Researcher: The target is an LPXTG anchored adhesin, with the sequence MENIEETINGSDEIVKKKRKAREKNYTERIKRNKEKIAKLEKIMADSQKEIEKVEQENVDILKEILEKSGVGNKLLKIIIESPSNDETAKKMKELAEIL
The starting minibinder is SKDDYDQKLLRALQALSFEQLIRMLKRLVREAEGEIPGSDAENKKLLNGLISAAKEVIGEAEAEESEKNAELLYVAIAAVVAVLIKIEKEKAAQ

Computed backbone of the complex, before any changes:
């Protein structure tokens, strides 16, 4: 029965190989997930830059509309003539109620 | 006509979500803060007062989403834009 000892040793060798393969699998899975996270972080950063560009375009649109609106001059007069920041905020609240 | 553009302004602001209004006002505050170093004493006073009021509106809006706070955001946004246009026109006239 030469194979009893070799069979026992062969079984131990198989278990050790499976354990090492499982441990490598964990590391490779974490590395792949790290790469996936990095790719998603880049997409988020690029998307955030595009959002900021679009938000600036909206500001530019509002400037164009306000230049042609009569309300801009009314707001400017109220803000310049306000004696304090508290009075400015109070008048802004009153204007918001009229809207 | 000017009445048409008053309505276009209101509708443009109403098209934005509450969070988008907050981000827009924060962007406008940053632009207004950038104008302070190059401004004369009168415009520095105007900008500082306006920025202080706008930051109070931002703080109130971040604490509570409401129609009242959306309307305050509308007015604050319009006010900062109006002042920035005034300053831009003054620079162009020089």

Modeller: All structures and binding effects here are computed predictions, not measurements.

Researcher: Which direction does binding move with D6E and S52A?

Modeller: Nowhere; the prediction stays about flat. In binder helix 1, Asp6 hydrogen-bonds to the target's Ser69 and the backbone of Gly70 and Val71. The longer Glu6 only rests against Val71. Binder position 52 grazes target Asn85 either way. The start remains the parent, the design that new swaps build on.

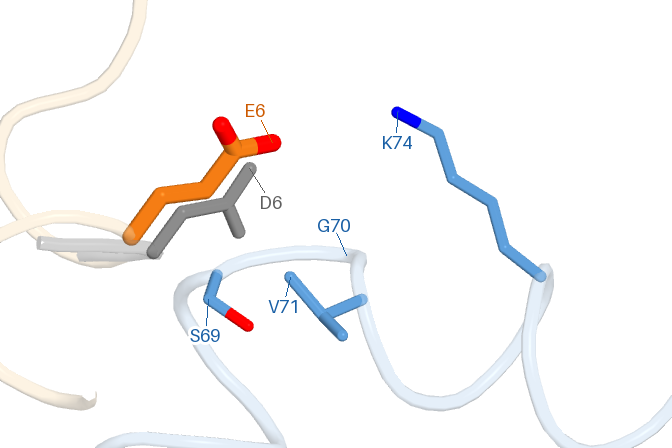
D6E near target Ser69, Gly70, Val71 and Lys74, with the old side chain gray, the new one orange and target residues blue. Dashes in these pictures mark polar contacts in a single prediction; a bond that most other predictions lack is treated as absent in the text.

Researcher: Is K8R with I85Y a favourable change?

Modeller: No, it is predicted to be strongly unfavourable, so the parent stays. Ile85 in binder helix 4 lies against target Lys63, Leu66 and Glu67, whereas Tyr85 keeps only Glu67. Binder position 8 hardly meets the target, so an ill-fitting ring is the likelier cause, though neither swap is isolated.

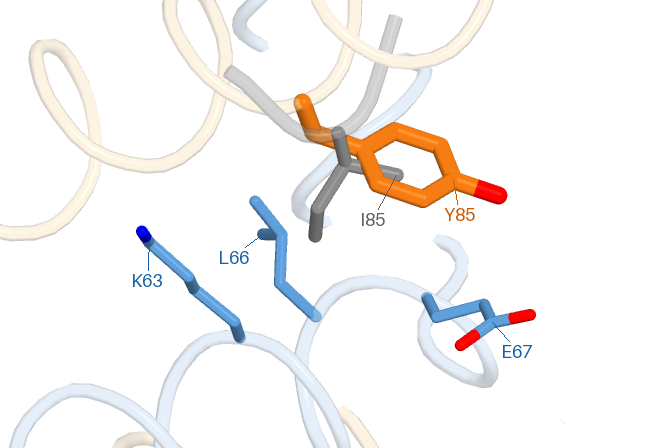
I85Y beside target Lys63, Leu66 and Glu67.

Researcher: What's the effect of Y5F with D6Q?

Modeller: Negative, by prediction. Without its hydroxyl, binder residue 5 keeps target Lys68 and Ser69 but loses Ile65. The binder's Gln6 gives up the aspartate's hydrogen bonds. Either loss could matter, and both swaps are dropped.

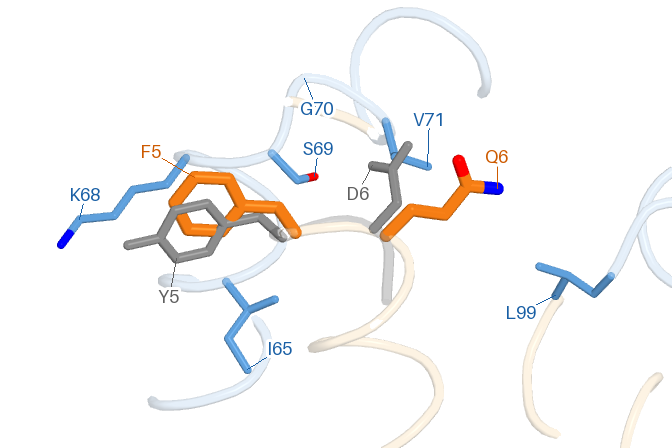
Y5F and D6Q with target Ile65, Lys68, Ser69, Gly70 and Val71.

Researcher: Can L46M with V81M be regarded as beneficial?

Modeller: Yes, predicted binding improves, and this variant becomes the parent. In binder helix 4, Met81 keeps valine's contacts with target Lys63 and Leu66 and also reaches Leu62. In helix 3, Met46 keeps target Ile79 but loses Ile80. Longer, flexible Met81 may fill its hydrophobic patch better, but the gain belongs to the pair.

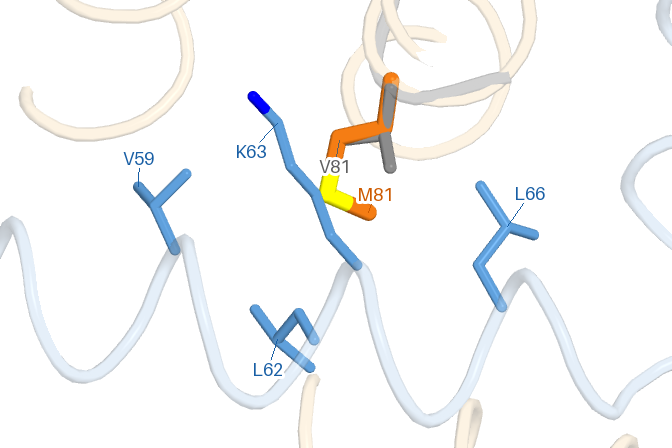
V81M among target Val59, Leu62, Lys63 and Leu66.

Researcher: True or false: the variant with E31Y and E71K would outperform the parent.

Modeller: True, as modelled, and both swaps carry forward. In binder helix 2, Tyr31 trades glutamate's salt bridge to target Lys63 for packing and a hydrogen bond with Gln56. In helix 4, Lys71 still touches target Leu99, adds Ala96 and hydrogen-bonds to the Leu99 backbone. Leu99 ends the modelled chain, which may suit a positive neighbour.

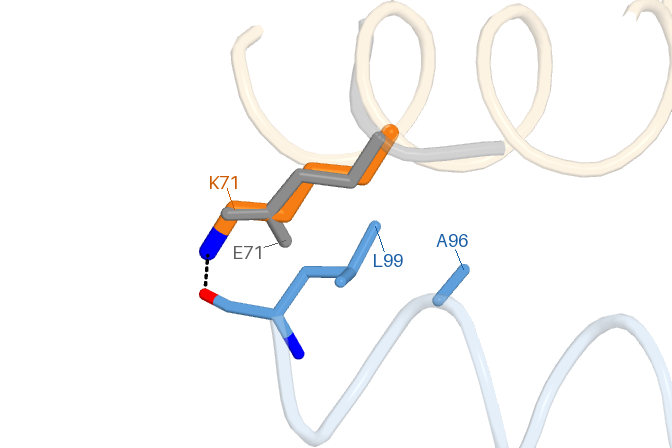
E71K beside target Ala96 and Leu99.

Researcher: Which way does binding move with R23Y and E60Y?

Modeller: Neither way appreciably, in the prediction, so the parent stands. The binder's Arg23 forms a salt bridge with target Glu55, which Tyr23 merely brushes, suggesting the bridge is dispensable. Binder position 60 stays at the fringe of target Lys93.

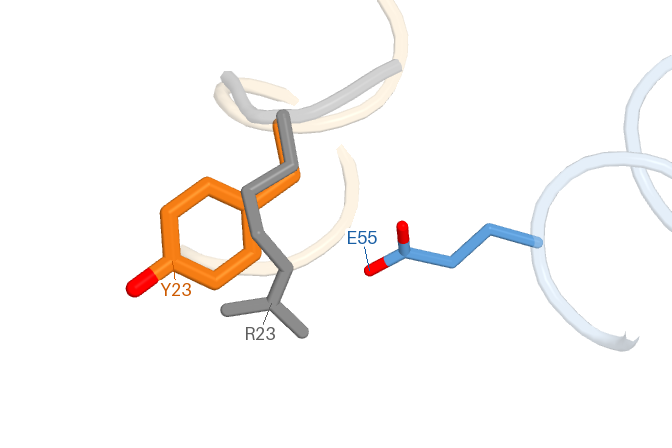
R23Y beside target Glu55.

Researcher: Would L9M with I85K be favourable?

Modeller: It is predicted to be neutral and is not kept. In binder helix 1, Met9 retains target Ile65 and exchanges Val71 for Leu62 and Leu66. The binder's Lys85 loses target Lys63 and Leu66, as tyrosine does, but forms a salt bridge with Glu67. That bridge, or Met9's reach, may compensate.

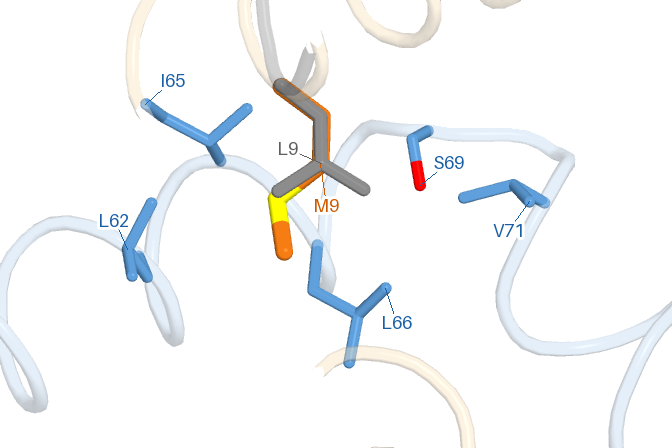
L9M with target Leu62, Ile65, Leu66 and Val71.

Researcher: What's the effect of L9V with K71S?

Modeller: Neutral, as computed, leaving the parent unchanged. The binder's smaller Val9 holds target Ile65 and touches Leu66 instead of Val71. Its Ser71 loses the backbone hydrogen bond but still meets target Ala96 and Leu99, so that bond seems unnecessary.

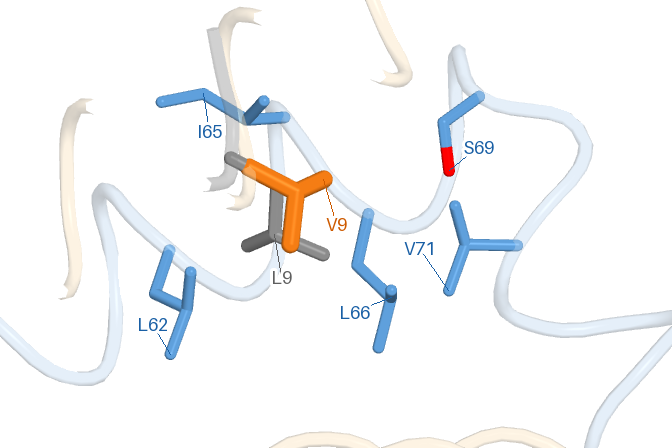
L9V with target Leu62, Ile65, Leu66 and Val71.

Researcher: Can K2E with M81L be called beneficial?

Modeller: No, it is predicted to be inconsequential, and the parent stays. Binder residue 2 lies against target Ser69 and Gly70 with either charge. The binder's Leu81 keeps target Leu62 and Lys63 and exchanges Val59 for Leu66, apparently an even hydrophobic trade.

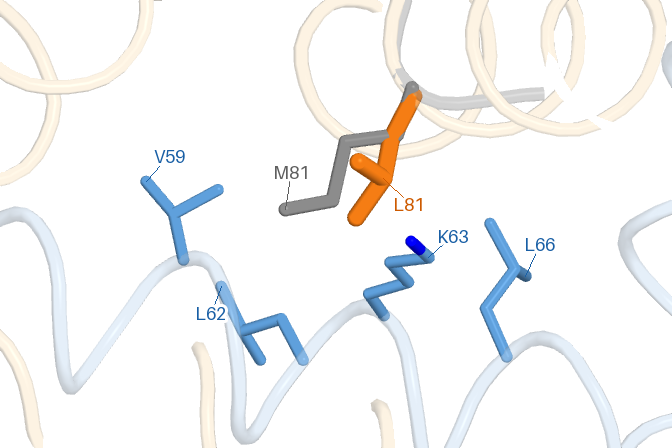
M81L among target Val59, Leu62, Lys63 and Leu66.

Researcher: True or false: L50A with A53F would beat the parent.

Modeller: True, it is expected to bind better and becomes the new parent. Both swaps sit in binder helix 3. Ala53 has no stable target contact, while Phe53 spans target Ala89, Met92 and Lys93. Shrinking the binder's Leu50 largely releases target Ile79, and its Lys45 gains hydrogen bonds to the target backbone at Ile79, Ile80 and Ser82. The ring plausibly covers unused nonpolar surface, though Ala50 may also help the helix settle.

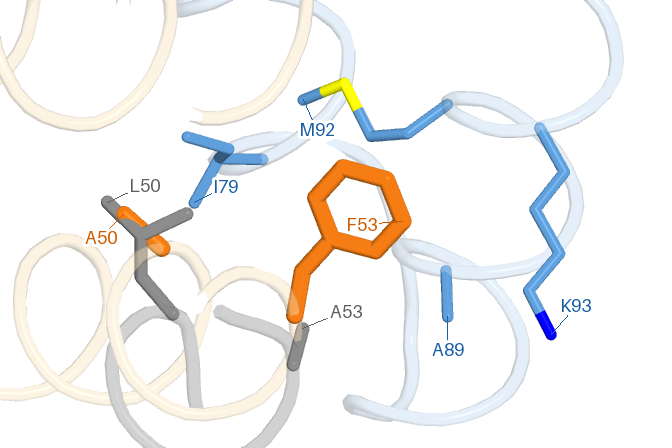
A53F and L50A with target Ile79, Ala89, Met92 and Lys93.

Researcher: Which direction does binding take with E56Y and M81Q?

Modeller: Predicted binding stays level, so neither is kept. In binder helix 3, Tyr56 replaces a salt bridge to target Lys93 with packing, while Phe53 loses that lysine. The binder's Gln81 gives up target Leu62, retains Lys63 and Leu66, and hydrogen-bonds to the Val59 backbone. Its methionine-like length may explain the tolerance.

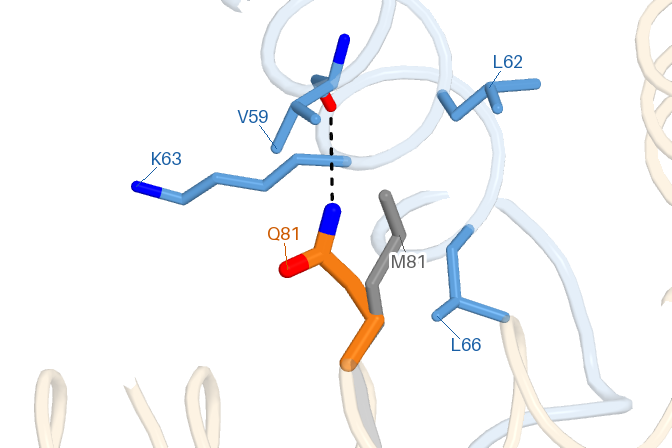
M81Q among target Val59, Leu62, Lys63 and Leu66.

Researcher: Is E88Q with K89Q favourable?

Modeller: Neither favourable nor harmful, as modelled; the parent holds. Late in binder helix 4, Glu88 pairs with target Lys63 but sits near the like-charged Glu67. Glutamine removes both attraction and repulsion, which may cancel. The binder's Lys89 has only a glancing contact with target Glu67 to lose.

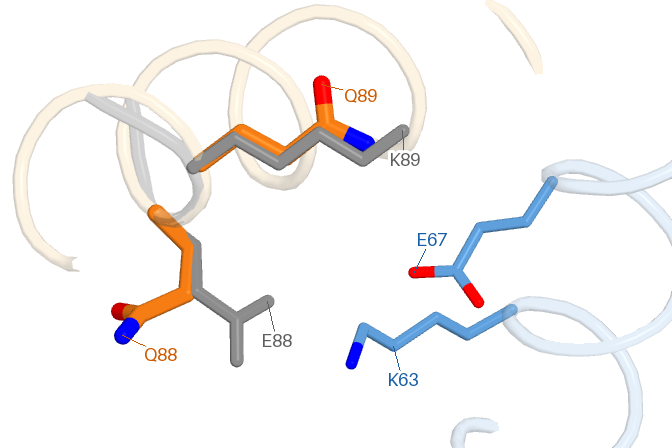
E88Q and K89Q with target Lys63 and Glu67.

Researcher: How do R27G and V83A affect binding?

Modeller: Neutrally, by prediction, and they are not kept. Arg27 in binder helix 2 bonds with target Glu52, Glu55 and Gln56. Glycine loses all of this, and the binder's Tyr31 also lets go of Gln56. Trimming the binder's Val83 leaves little contact with target Leu76. The contacts don't explain why these losses cost so little.

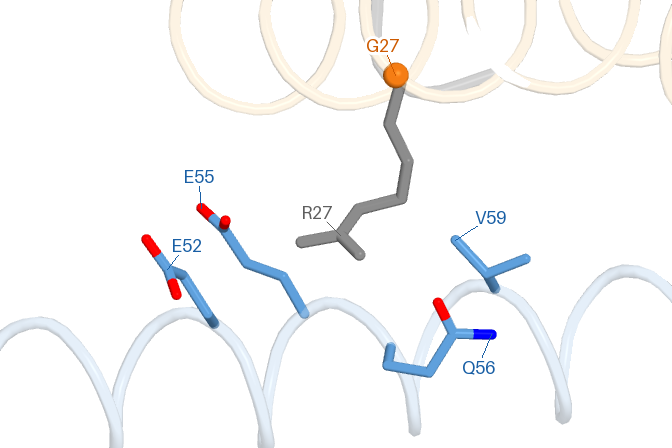
R27G with target Glu52, Glu55, Gln56 and Val59.

Researcher: Can K2Q with D6Y be considered beneficial?

Modeller: No, the computed effect is negligible, so the parent remains. The binder's Gln2 keeps target Ser69 but loses Gly70. Its Tyr6 forfeits aspartate's hydrogen bond to the target's Gly70 backbone while still leaning on Val71. This end of helix 1 appears permissive.

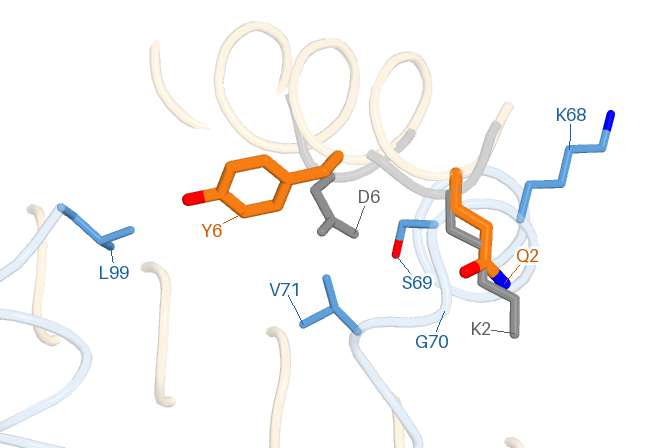
D6Y and K2Q with target Lys68, Ser69, Gly70 and Val71.

Researcher: True or false: E56W with E60Y would outperform the parent.

Modeller: False, they are predicted to roughly tie, and the parent stays. The binder's Trp56 lies against target Lys93 in place of the salt bridge, while its Phe53 loses that lysine and Tyr60 finds no lasting partner. As with Tyr56, the ring seems only to redistribute contact.

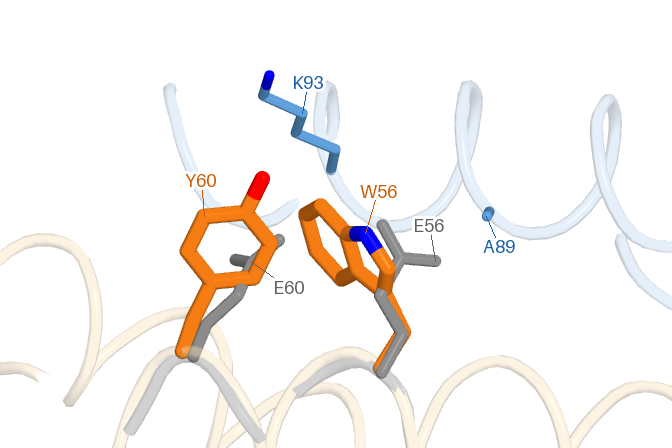
E56W and E60Y with target Ala89 and Lys93.

Researcher: Where does binding move with D6Q and K89L?

Modeller: Nowhere much, as predicted, so neither carries forward. The binder's Gln6 hydrogen-bonds to the target backbone at Ser69 instead of Gly70 and keeps Val71. Its Leu89 makes no stable contact. Tolerance of D6Q here points to Y5F in the earlier setback, although the parent and partner swap differ.

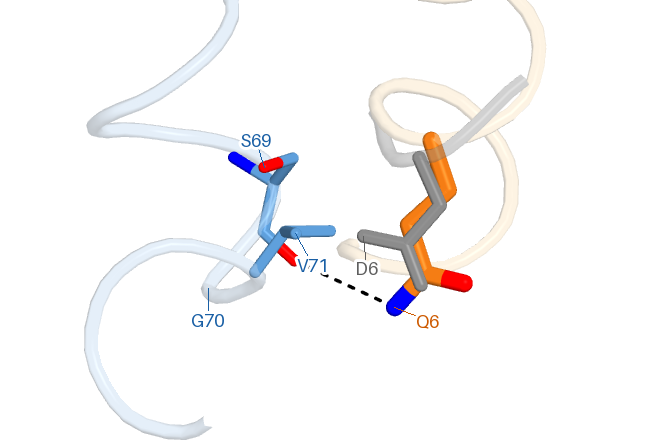
D6Q beside target Ser69, Gly70 and Val71.

Researcher: Is K71E with K86H a favourable change?

Modeller: It is neutral in the prediction and is not kept. The binder's Glu71 loses target Ala96 and the Leu99 hydrogen bond, while its His86 touches target Leu76 just as lysine does. Since restoring Glu71 seems to cost little, Tyr31 may account for the gain from E31Y with E71K, though its contacts with target Gln56 also look dispensable.

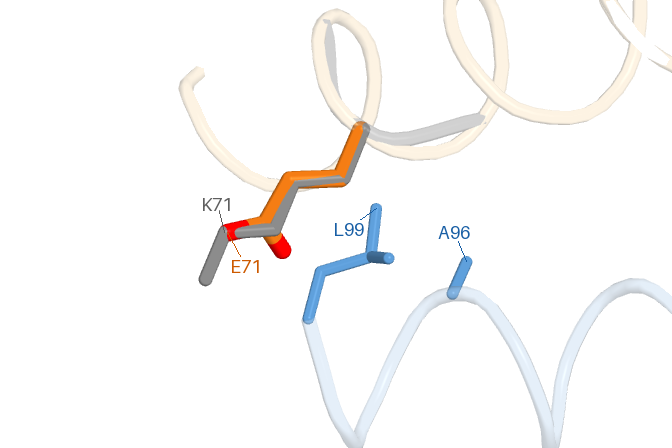
K71E beside target Ala96 and Leu99.

Researcher: Which variant ranks best overall?

Modeller: The one that adds L50A and A53F to L46M, V81M, E31Y and E71K. It is predicted to bind far better than the start, with a confidently modelled interface. Its sequence is SKDDYDQKLLRALQALSFEQLIRMLKRLVRYAEGEIPGSDAENKKMLNGAISFAKEVIGEAEAEESEKNAKLLYVAIAAVMAVLIKIEKEKAAQ

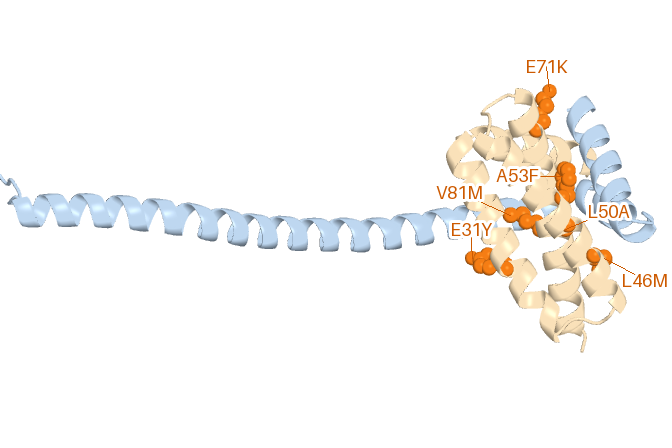
The final complex, with the target pale blue, the binder pale orange and side chains that differ from the start as orange spheres.

Researcher: What does this target want from a binder?

Modeller: The predictions favour side chains that reach the nonpolar faces of its helices. At binder position 81, methionine covers target Val59, Leu62, Lys63 and Leu66, with leucine or glutamine tolerated. The binder's Phe53, paired with a small Ala50, covers target Ala89, Met92 and Lys93. Its Met46 meets target Ile79 and Ile80, and its Tyr31 meets target Gln56. Every gain comes from paired swaps, so individual credit is an inference.

They also favour keeping the binder's Ile85 against target Leu66 and its Tyr5 against target Lys68 and Ser69. Tyrosine at 85 and phenylalanine at 5 are best avoided, as each appears in a variant predicted to bind worse. Binder positions 2, 6, 9 and 71 accept several side chains, the salt bridges from 23, 27, 56 and 88 each look replaceable, and aromatic rings at 23, 56 or 60 bring no predicted gain.